Mutating an antibody Fv against an Arthrobacter YdhG-like protein

Target, a YdhG-like domain-containing protein: MADTIDEYIGALDEGLKEAAAKARRVIDAGLPEAESRMWHGHPVWFLDGEPVALLKAYSKYVTFGLWKGQQIKDPSGKLEAGSRRMASVKLASEQYVDEQLFADWLRQARELEQES

Starting Fv: VH: DVQLQESGPSLVKPSQTLSLTCSVTGDSITNGRWSWIRKFPGNRLEYMGYVNYEGYIYYNPSLKSRISITRDTSKNQYYLDLNSVTTEDTATYYCANGPQAYWGQGTLVTVSA VL: DIVLTQSPATLSVTPGNSVSLSCRASQSIKLALHWYQQKSHESPRLLIKAAKILASGIPSRFSGSGSGTDFTLSINSVETEDFGMYFCQQSFRGPRTFGGGTKLEIK

Predicted starting complex, target first:
Amino acid sequence: MADTIDEYIGALDEGLKEAAAKARRVIDAGLPEAESRMWHGHPVWFLDGEPVALLKAYSKYVTFGLWKGQQIKDPSGKLEAGSRRMASVKLASEQYVDEQLFADWLRQARELEQES
Amino acid sequence: DVQLQESGPSLVKPSQTLSLTCSVTGDSITNGRWSWIRKFPGNRLEYMGYVNYEGYIYYNPSLKSRISITRDTSKNQYYLDLNSVTTEDTATYYCANGPQAYWGQGTLVTVSA
Amino acid sequence: DIVLTQSPATLSVTPGNSVSLSCRASQSIKLALHWYQQKSHESPRLLIKAAKILASGIPSRFSGSGSGTDFTLSINSVETEDFGMYFCQQSFRGPRTFGGGTKLEIK
Repeated sequence: MADTIDEYIGALDEGLKEAAAKARRVIDAGLPEAESRMWHGHPVWFLDGEPVALLKAYSKYVTFGLWKGQQIKDPSGKLEAGSRRMASVKLASEQYVDEQLFADWLRQARELEQES
Repeated sequence: DVQLQESGPSLVKPSQTLSLTCSVTGDSITNGRWSWIRKFPGNRLEYMGYVNYEGYIYYNPSLKSRISITRDTSKNQYYLDLNSVTTEDTATYYCANGPQAYWGQGTLVTVSA
Repeated sequence: DIVLTQSPATLSVTPGNSVSLSCRASQSIKLALHWYQQKSHESPRLLIKAAKILASGIPSRFSGSGSGTDFTLSINSVETEDFGMYFCQQSFRGPRTFGGGTKLEIK
């Protein structure tokens, strides 16, 4: 069982490892004041104690999720609505990590937390 | 504009429960995070806990055995109960909204026999 | 718990001069540091969020800097309405904690 985000990502299969590592770097840059740690068995980013973003690996993809993702303006349509207020995107490989698009989603998520 | 107003007794006897209400206008308490903070004599501030937009509650571990925060979304109010108070709980109690820091005016609660 | 140490405890200044207030964290809190002002008989008011972002409605003579463990609140050309208490607060890791405050007073 992985105790750190580095261990979690390092244990993934090669293609998913690269996707998760790139996504992790984009999330770290977009939430520069966040505490990041393992929570419920996968990486989570917290702002002011509230969960904001997650990465979770499955057999064929890594999910990048946002707790308030349904409140994010996403003209690309790539954020898929989940339960409650969440939305996510599935990253089958490193090429699915759209740095500019994800940075914009994270900017909005960060602003939502600073305004609440 | 968001406004917060604390209400409750100003004097509580030791061993009793301190109970306060925060009444919120200008926004729904189902948006954002709603906190209780107290300021002791001598200007020391303590973050007591919060209830967030989903109803998730956080308590400062130093108070965990004694504190309860609840809300009533139909009244747009949230509440603080602090059990088994002592004179060391004498403080000005504030309700506050998130990092944008709308604060109530504060209410002094004195714990005295 | 993350301890925030503010210095100095009291700072006397003549209006028009500039000052800097220090807040030091016992461990890294990245940018999760906020500054509040509290004047006599008033509620605290947010000045700076996330170490460096000026809160809405706050005059531009206030600014924040720093990251990690060392943070500074600067007031350029102090005005008479600026006298009062200044507190830092961290939100990086629970429990959220406050510094002991700096009293800014007229010289």

Heavy- and light-chain residues carry the prefixes H: and L:, and target residues carry none. Numbering is sequential along each chain. All structures and binding outcomes here are computational predictions, with no assay behind them.

The site is largely acidic. The light chain initially covers P32 through E35, both chains meet loop residue D48, and the heavy chain reaches strand residue E50 and a basic patch of K68, R84 and R85. Each variant is compared with the template, the best design so far.

1. L:F92->R replaces a CDR-L3 ring that rests against A34 and E35. Predicted binding is much weaker, and no reliable complex emerges. Despite the nearby acid, this position seems to need nonpolar packing more than positive charge.

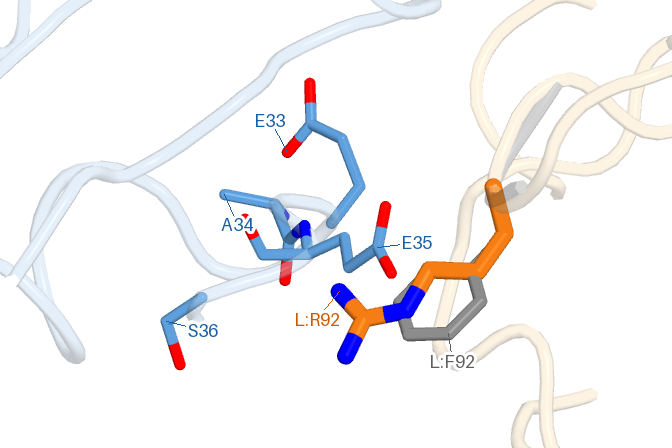
L:F92->R on the template's pose near E33 through S36, with the old side chain gray, the new one orange and target residues blue. Throughout, dashed lines are the polar contacts of just the one model drawn; the discussion ignores those that don't recur across predictions.

2. H:G32->Y enlarges a CDR-H1 glycine that only grazes S116, the target's last residue. The mutation is predicted to be deleterious. The placement of the Fv becomes uncertain, perhaps because the ring lacks room in these surroundings.

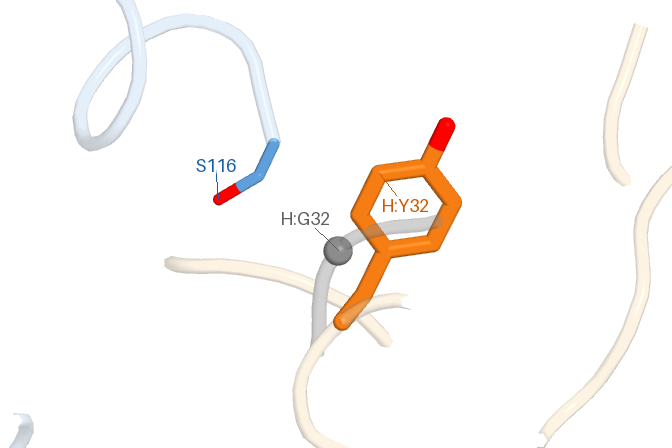
H:G32->Y beside S116.

3. L:G94->Q adds a side chain at a CDR-L3 position with no persistent target contact. Predicted binding is stronger, and this variant becomes the template. The glutamine hydrogen-bonds to the D48 backbone and lies against G49, while L:S91 gains a main-chain hydrogen bond with D48. The amide probably helps by pairing with exposed loop backbone.

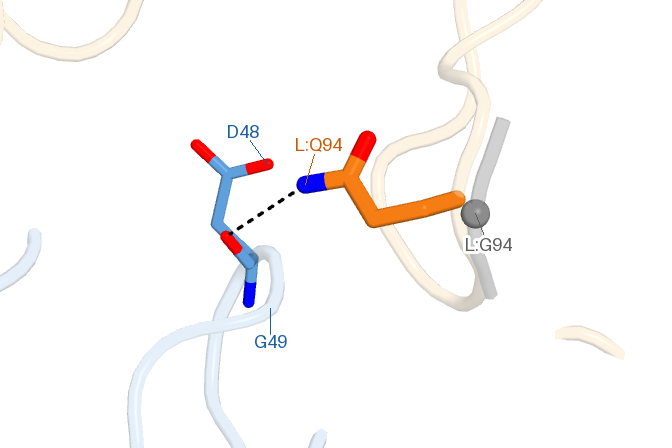
L:G94->Q with D48 and G49.

4. H:G98->Y alters a CDR-H3 glycine that brushes S116, and L:R93->Y removes a CDR-L3 salt bridge to E35. Together they are predicted to be strongly deleterious, leaving no dependable pose. Crowding or the lost charge pair could be responsible.

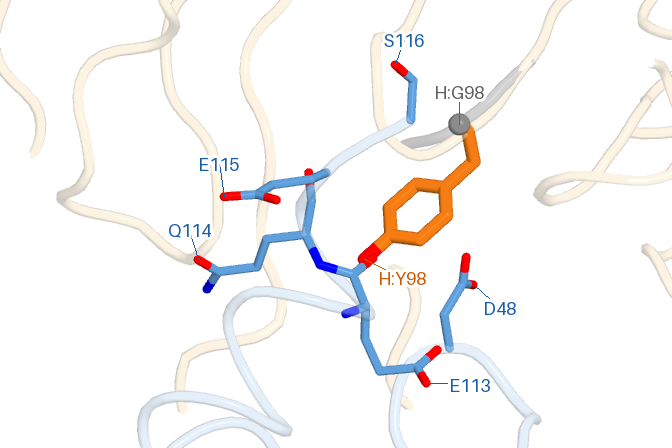
H:G98->Y on the template's pose, with D48 and E113 through S116.

5. H:G98->L changes only that glycine near S116. Binding is predicted to weaken. The leucine finds no lasting partner, and although L:Q94 gains a hydrogen bond to D48, L:S91 loses its own. Glycine's small size or flexibility may suit this loop.

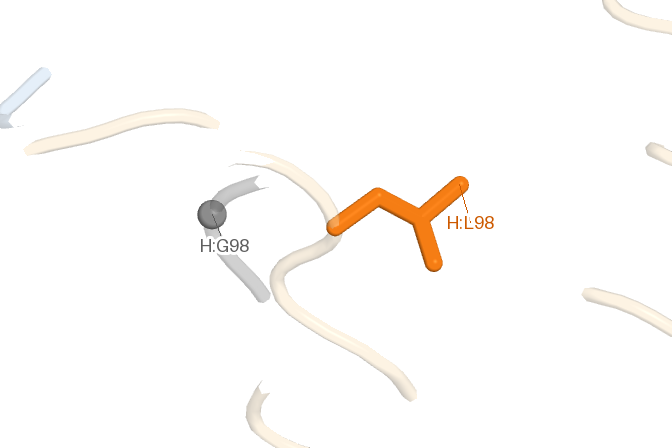
H:G98->L with the template laid onto the new pose, and no target residue near enough to draw.

6. L:K30->N replaces a CDR-L1 lysine hydrogen-bonded to the A34 backbone, and L:R96->K replaces a CDR-L3 arginine that packs and forms a salt bridge with D48. Predicted binding falls sharply. Both new residues preserve those contacts, and the asparagine also touches E33, but H:R33, L:S91 and L:Q94 lose their hydrogen bonds to the D48 backbone. This variant alone cannot apportion the blame.

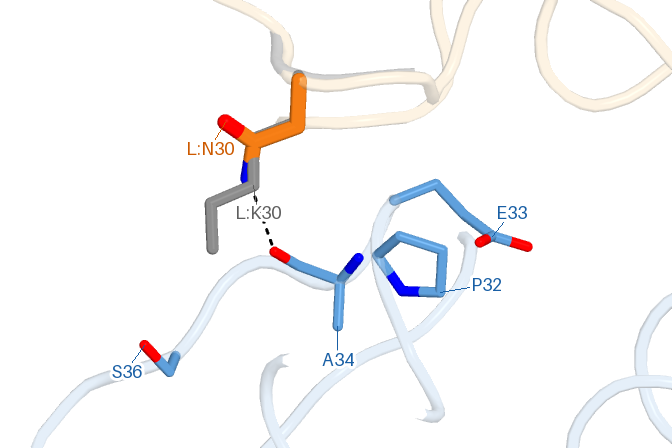
L:K30->N with P32, E33, A34 and S36.

7. H:Y50->H exchanges a CDR-H2 tyrosine that hydrogen-bonds to E50. The change is predicted to be neutral, and the template stands. Histidine scarcely reaches E50, L:S91 and L:Q94 lose their bonds to the D48 backbone, and L:R96 stops packing on D48. A polar ring may be an adequate substitute, though the contacts do not explain the tolerance.

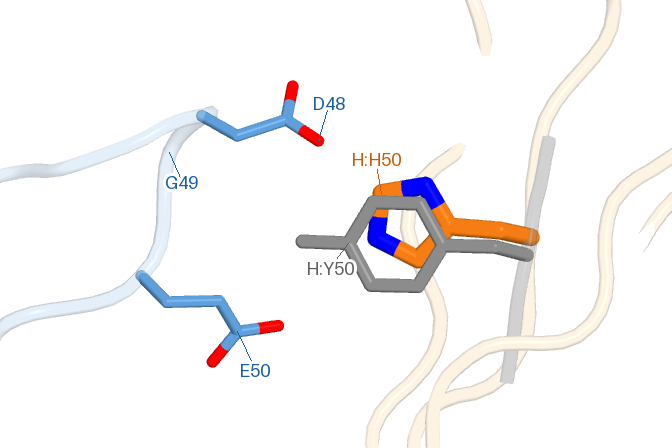
H:Y50->H with D48, G49 and E50.

8. H:R33->V removes a CDR-H1 arginine that lies against D48 and E50 and binds both the carboxylate and backbone of D48. It comes with H:Y102->F, at a CDR-H3 position without stable target contact. The pair is predicted to be highly deleterious, and no trustworthy pose results. Losing the arginine between two acids is the likelier cause, but neither mutation is isolated.

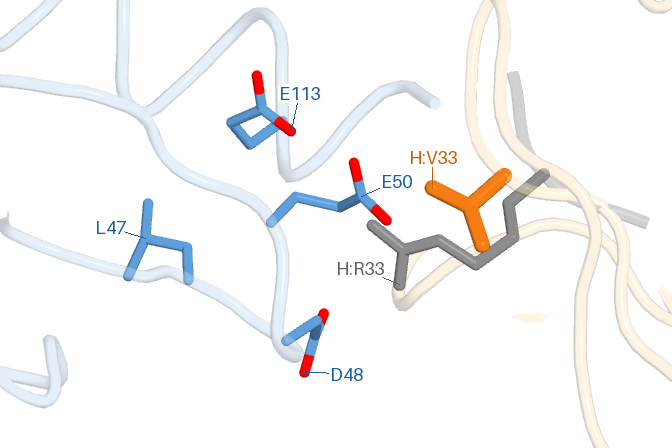
H:R33->V with L47, D48, E50 and E113.

9. L:R96->K now changes the arginine paired with D48 on its own. It is predicted to be beneficial and joins L:Q94 in the template. Lysine keeps the packing and salt bridge, H:R33 gains a salt bridge to E113, and H:N52 packs against E50. The smaller cationic group may let its neighbors settle differently. The same D48 backbone bonds vanish as in variant 6, which points to L:K30->N as the liability there.

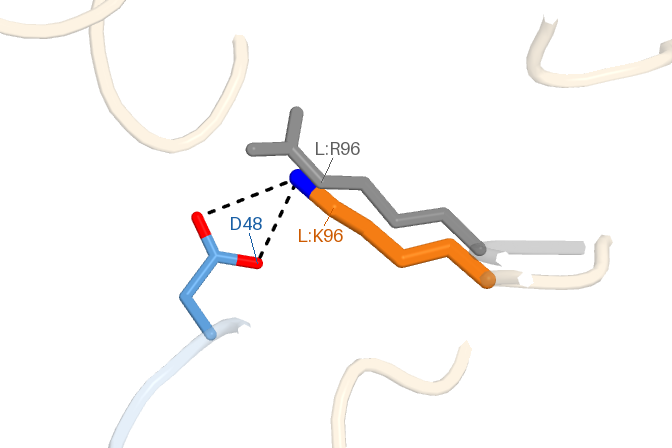
L:R96->K beside D48.

10. H:Y50->D replaces the tyrosine that packs on and hydrogen-bonds to E50. Weaker binding is predicted. Aspartate makes no sustained contact, H:R33 trades its E113 salt bridge for one with E50, and L:Q94 leaves G49. A short acid is probably a poor partner for a glutamate.

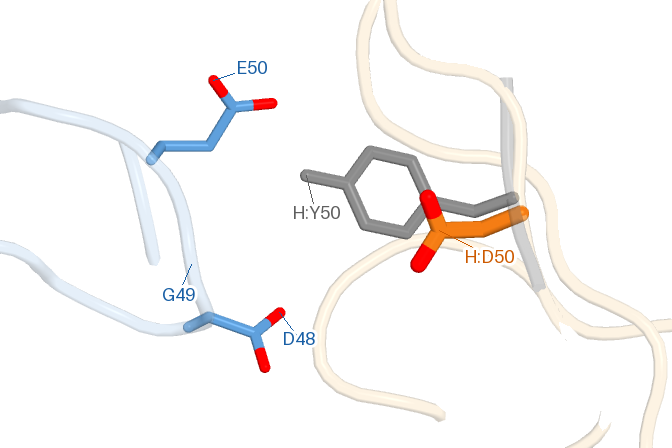
H:Y50->D with D48, G49 and E50.

11. L:K30->Y substitutes a ring for the lysine bonded to the A34 backbone. Predicted binding is far weaker, with no well-defined complex. Tyrosine and asparagine both remove a positive charge near E33 and E35, so that charge may matter as well as the hydrogen bond.

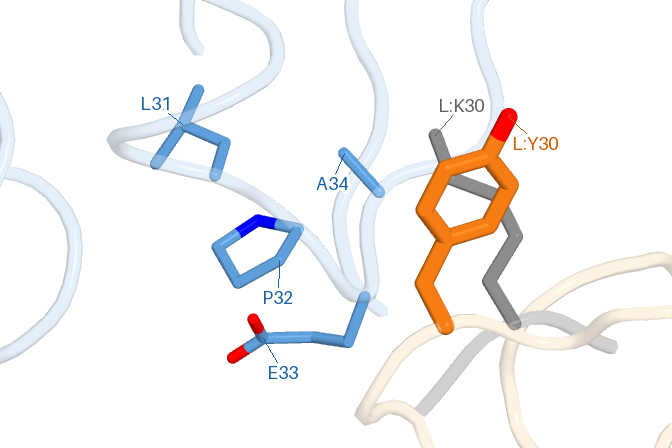
L:K30->Y with target residues L31 through A34.

12. H:Y50->F deletes just the hydroxyl from the tyrosine bonded to E50. The prediction is strongly deleterious. The ring hardly meets E50, which gains a salt bridge from H:R33. Since histidine was tolerated in an earlier template, a ring able to donate a hydrogen bond seems preferred. Why phenylalanine costs more than aspartate is unclear.

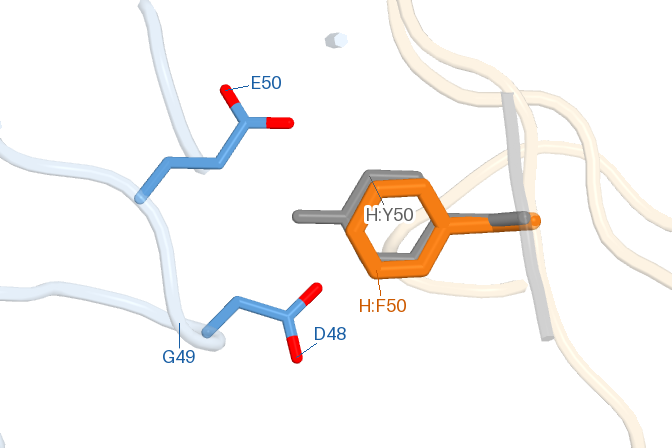
H:Y50->F with D48, G49 and E50.

13. H:P99->T replaces a CDR-H3 proline resting on Q114, while L:A32->R replaces a CDR-L1 alanine resting on E33. Predicted binding drops steeply, and the Fv finds no convincing position. The arginine may be too large, or the threonine may reshape its loop; the effects cannot be separated.

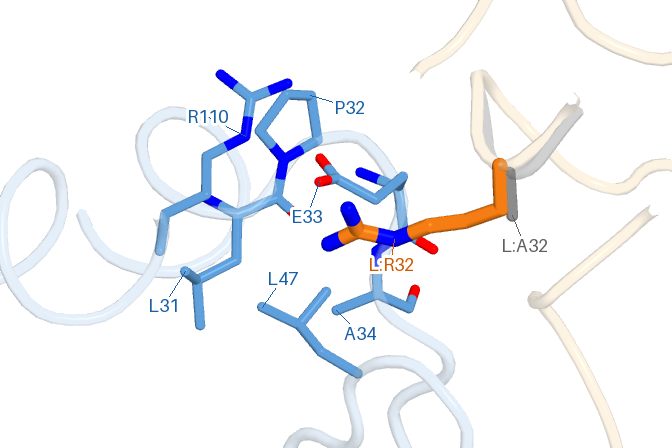
L:A32->R on the template's pose, with target residues L31 through A34, L47 and R110.

14. H:Y56->N changes a CDR-H2 tyrosine that has no regular contact with the target. The mutation is predicted to be deleterious. Asparagine makes none either, but H:R33 abandons E113 for E50 and the D48 backbone. The effect is presumably indirect, perhaps through loop shape.

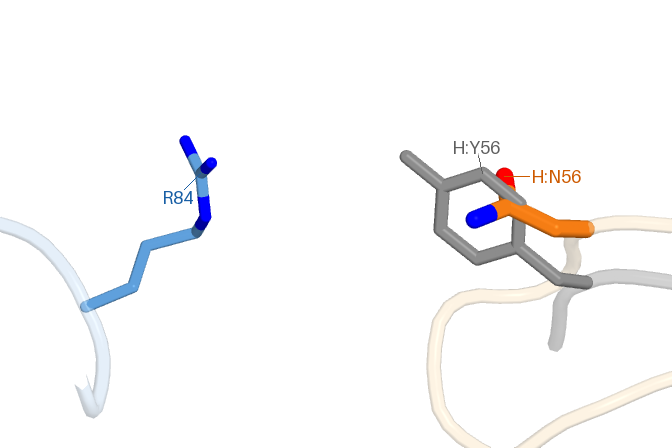
H:Y56->N near R84.

15. H:Y53->R replaces the CDR-H2 ring lying against K68 and R85. Much weaker binding is predicted. The arginine sits close to both positive side chains, so repulsion is the likely cause. H:E54 switches from R84 to R85, and H:R33 again leaves E113 for E50 and the D48 backbone.

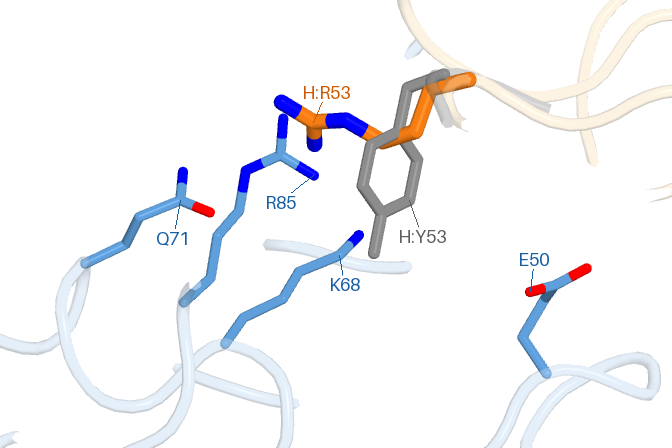
H:Y53->R with E50, K68, Q71 and R85.

16. H:E54->D shortens the CDR-H2 acid that forms a salt bridge with R84. This is predicted to be severely deleterious. Aspartate holds no target residue, H:Y50 loses its grip on E50, and H:R33 shifts as in variant 15. The charge is unchanged, so reach appears to matter.

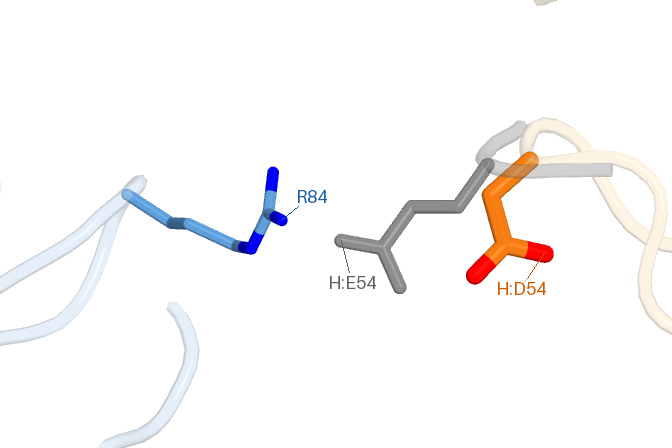
H:E54->D near R84.

17. H:G32->Y revisits the glycine grazing S116, together with H:P99->G at the proline packed on Q114. Predicted binding is much stronger, and both mutations enter the template. The tyrosine packs against S116, the new glycine only skims Q114 and S116, and H:R33 exchanges its E113 salt bridge for a hydrogen bond to S116. Because the tyrosine alone was unfavorable in the starting design, removing the proline may supply the room or flexibility it needs. The glycine is never tested alone, however, and the light chain has also changed.

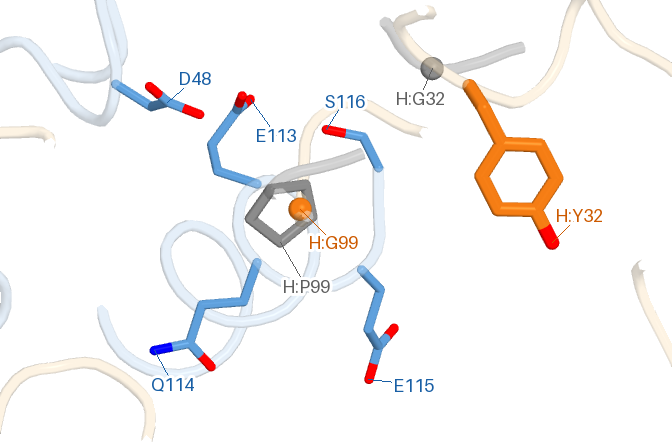
H:G32->Y and H:P99->G with D48 and E113 through S116.

Variant 17 is the best design overall. It carries H:G32->Y, H:P99->G, L:G94->Q and L:R96->K, has a confidently modelled interface, and is predicted to bind far more strongly than the starting Fv.

Final Fv: VH: DVQLQESGPSLVKPSQTLSLTCSVTGDSITNYRWSWIRKFPGNRLEYMGYVNYEGYIYYNPSLKSRISITRDTSKNQYYLDLNSVTTEDTATYYCANGGQAYWGQGTLVTVSA VL: DIVLTQSPATLSVTPGNSVSLSCRASQSIKLALHWYQQKSHESPRLLIKAAKILASGIPSRFSGSGSGTDFTLSINSVETEDFGMYFCQQSFRQPKTFGGGTKLEIK

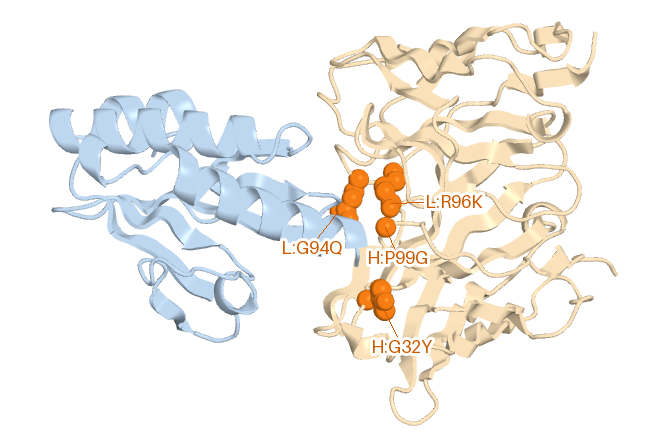
The final complex, with the target pale blue, the binder pale orange and side chains that differ from the start as orange spheres.

The predictions favor positive charge facing the target's acids: H:R33 and L:K96 at D48, L:R93 at E35, and L:K30 by the A34 backbone. E50 suits hydrogen-bond donors, namely H:N52 and a polar ring at H:50. L:L31, L:A32 and L:F92 provide packing along P32 through E35, and the uncharged ring of H:Y53 suits K68 and R85. The C-terminal S116 is engaged by H:Y32, H:R33 and the backbone of H:G98, with the tyrosine favored in company with H:G99. L:Q94, H:E54 and H:Y56 are worth keeping, although none is a steady contact in the final model.

The predictions disfavor arginine at H:53 or L:92, bulk at H:98, neutral replacements for L:K30, an acid or a nonpolar ring at H:50, and a shorter acid at H:54.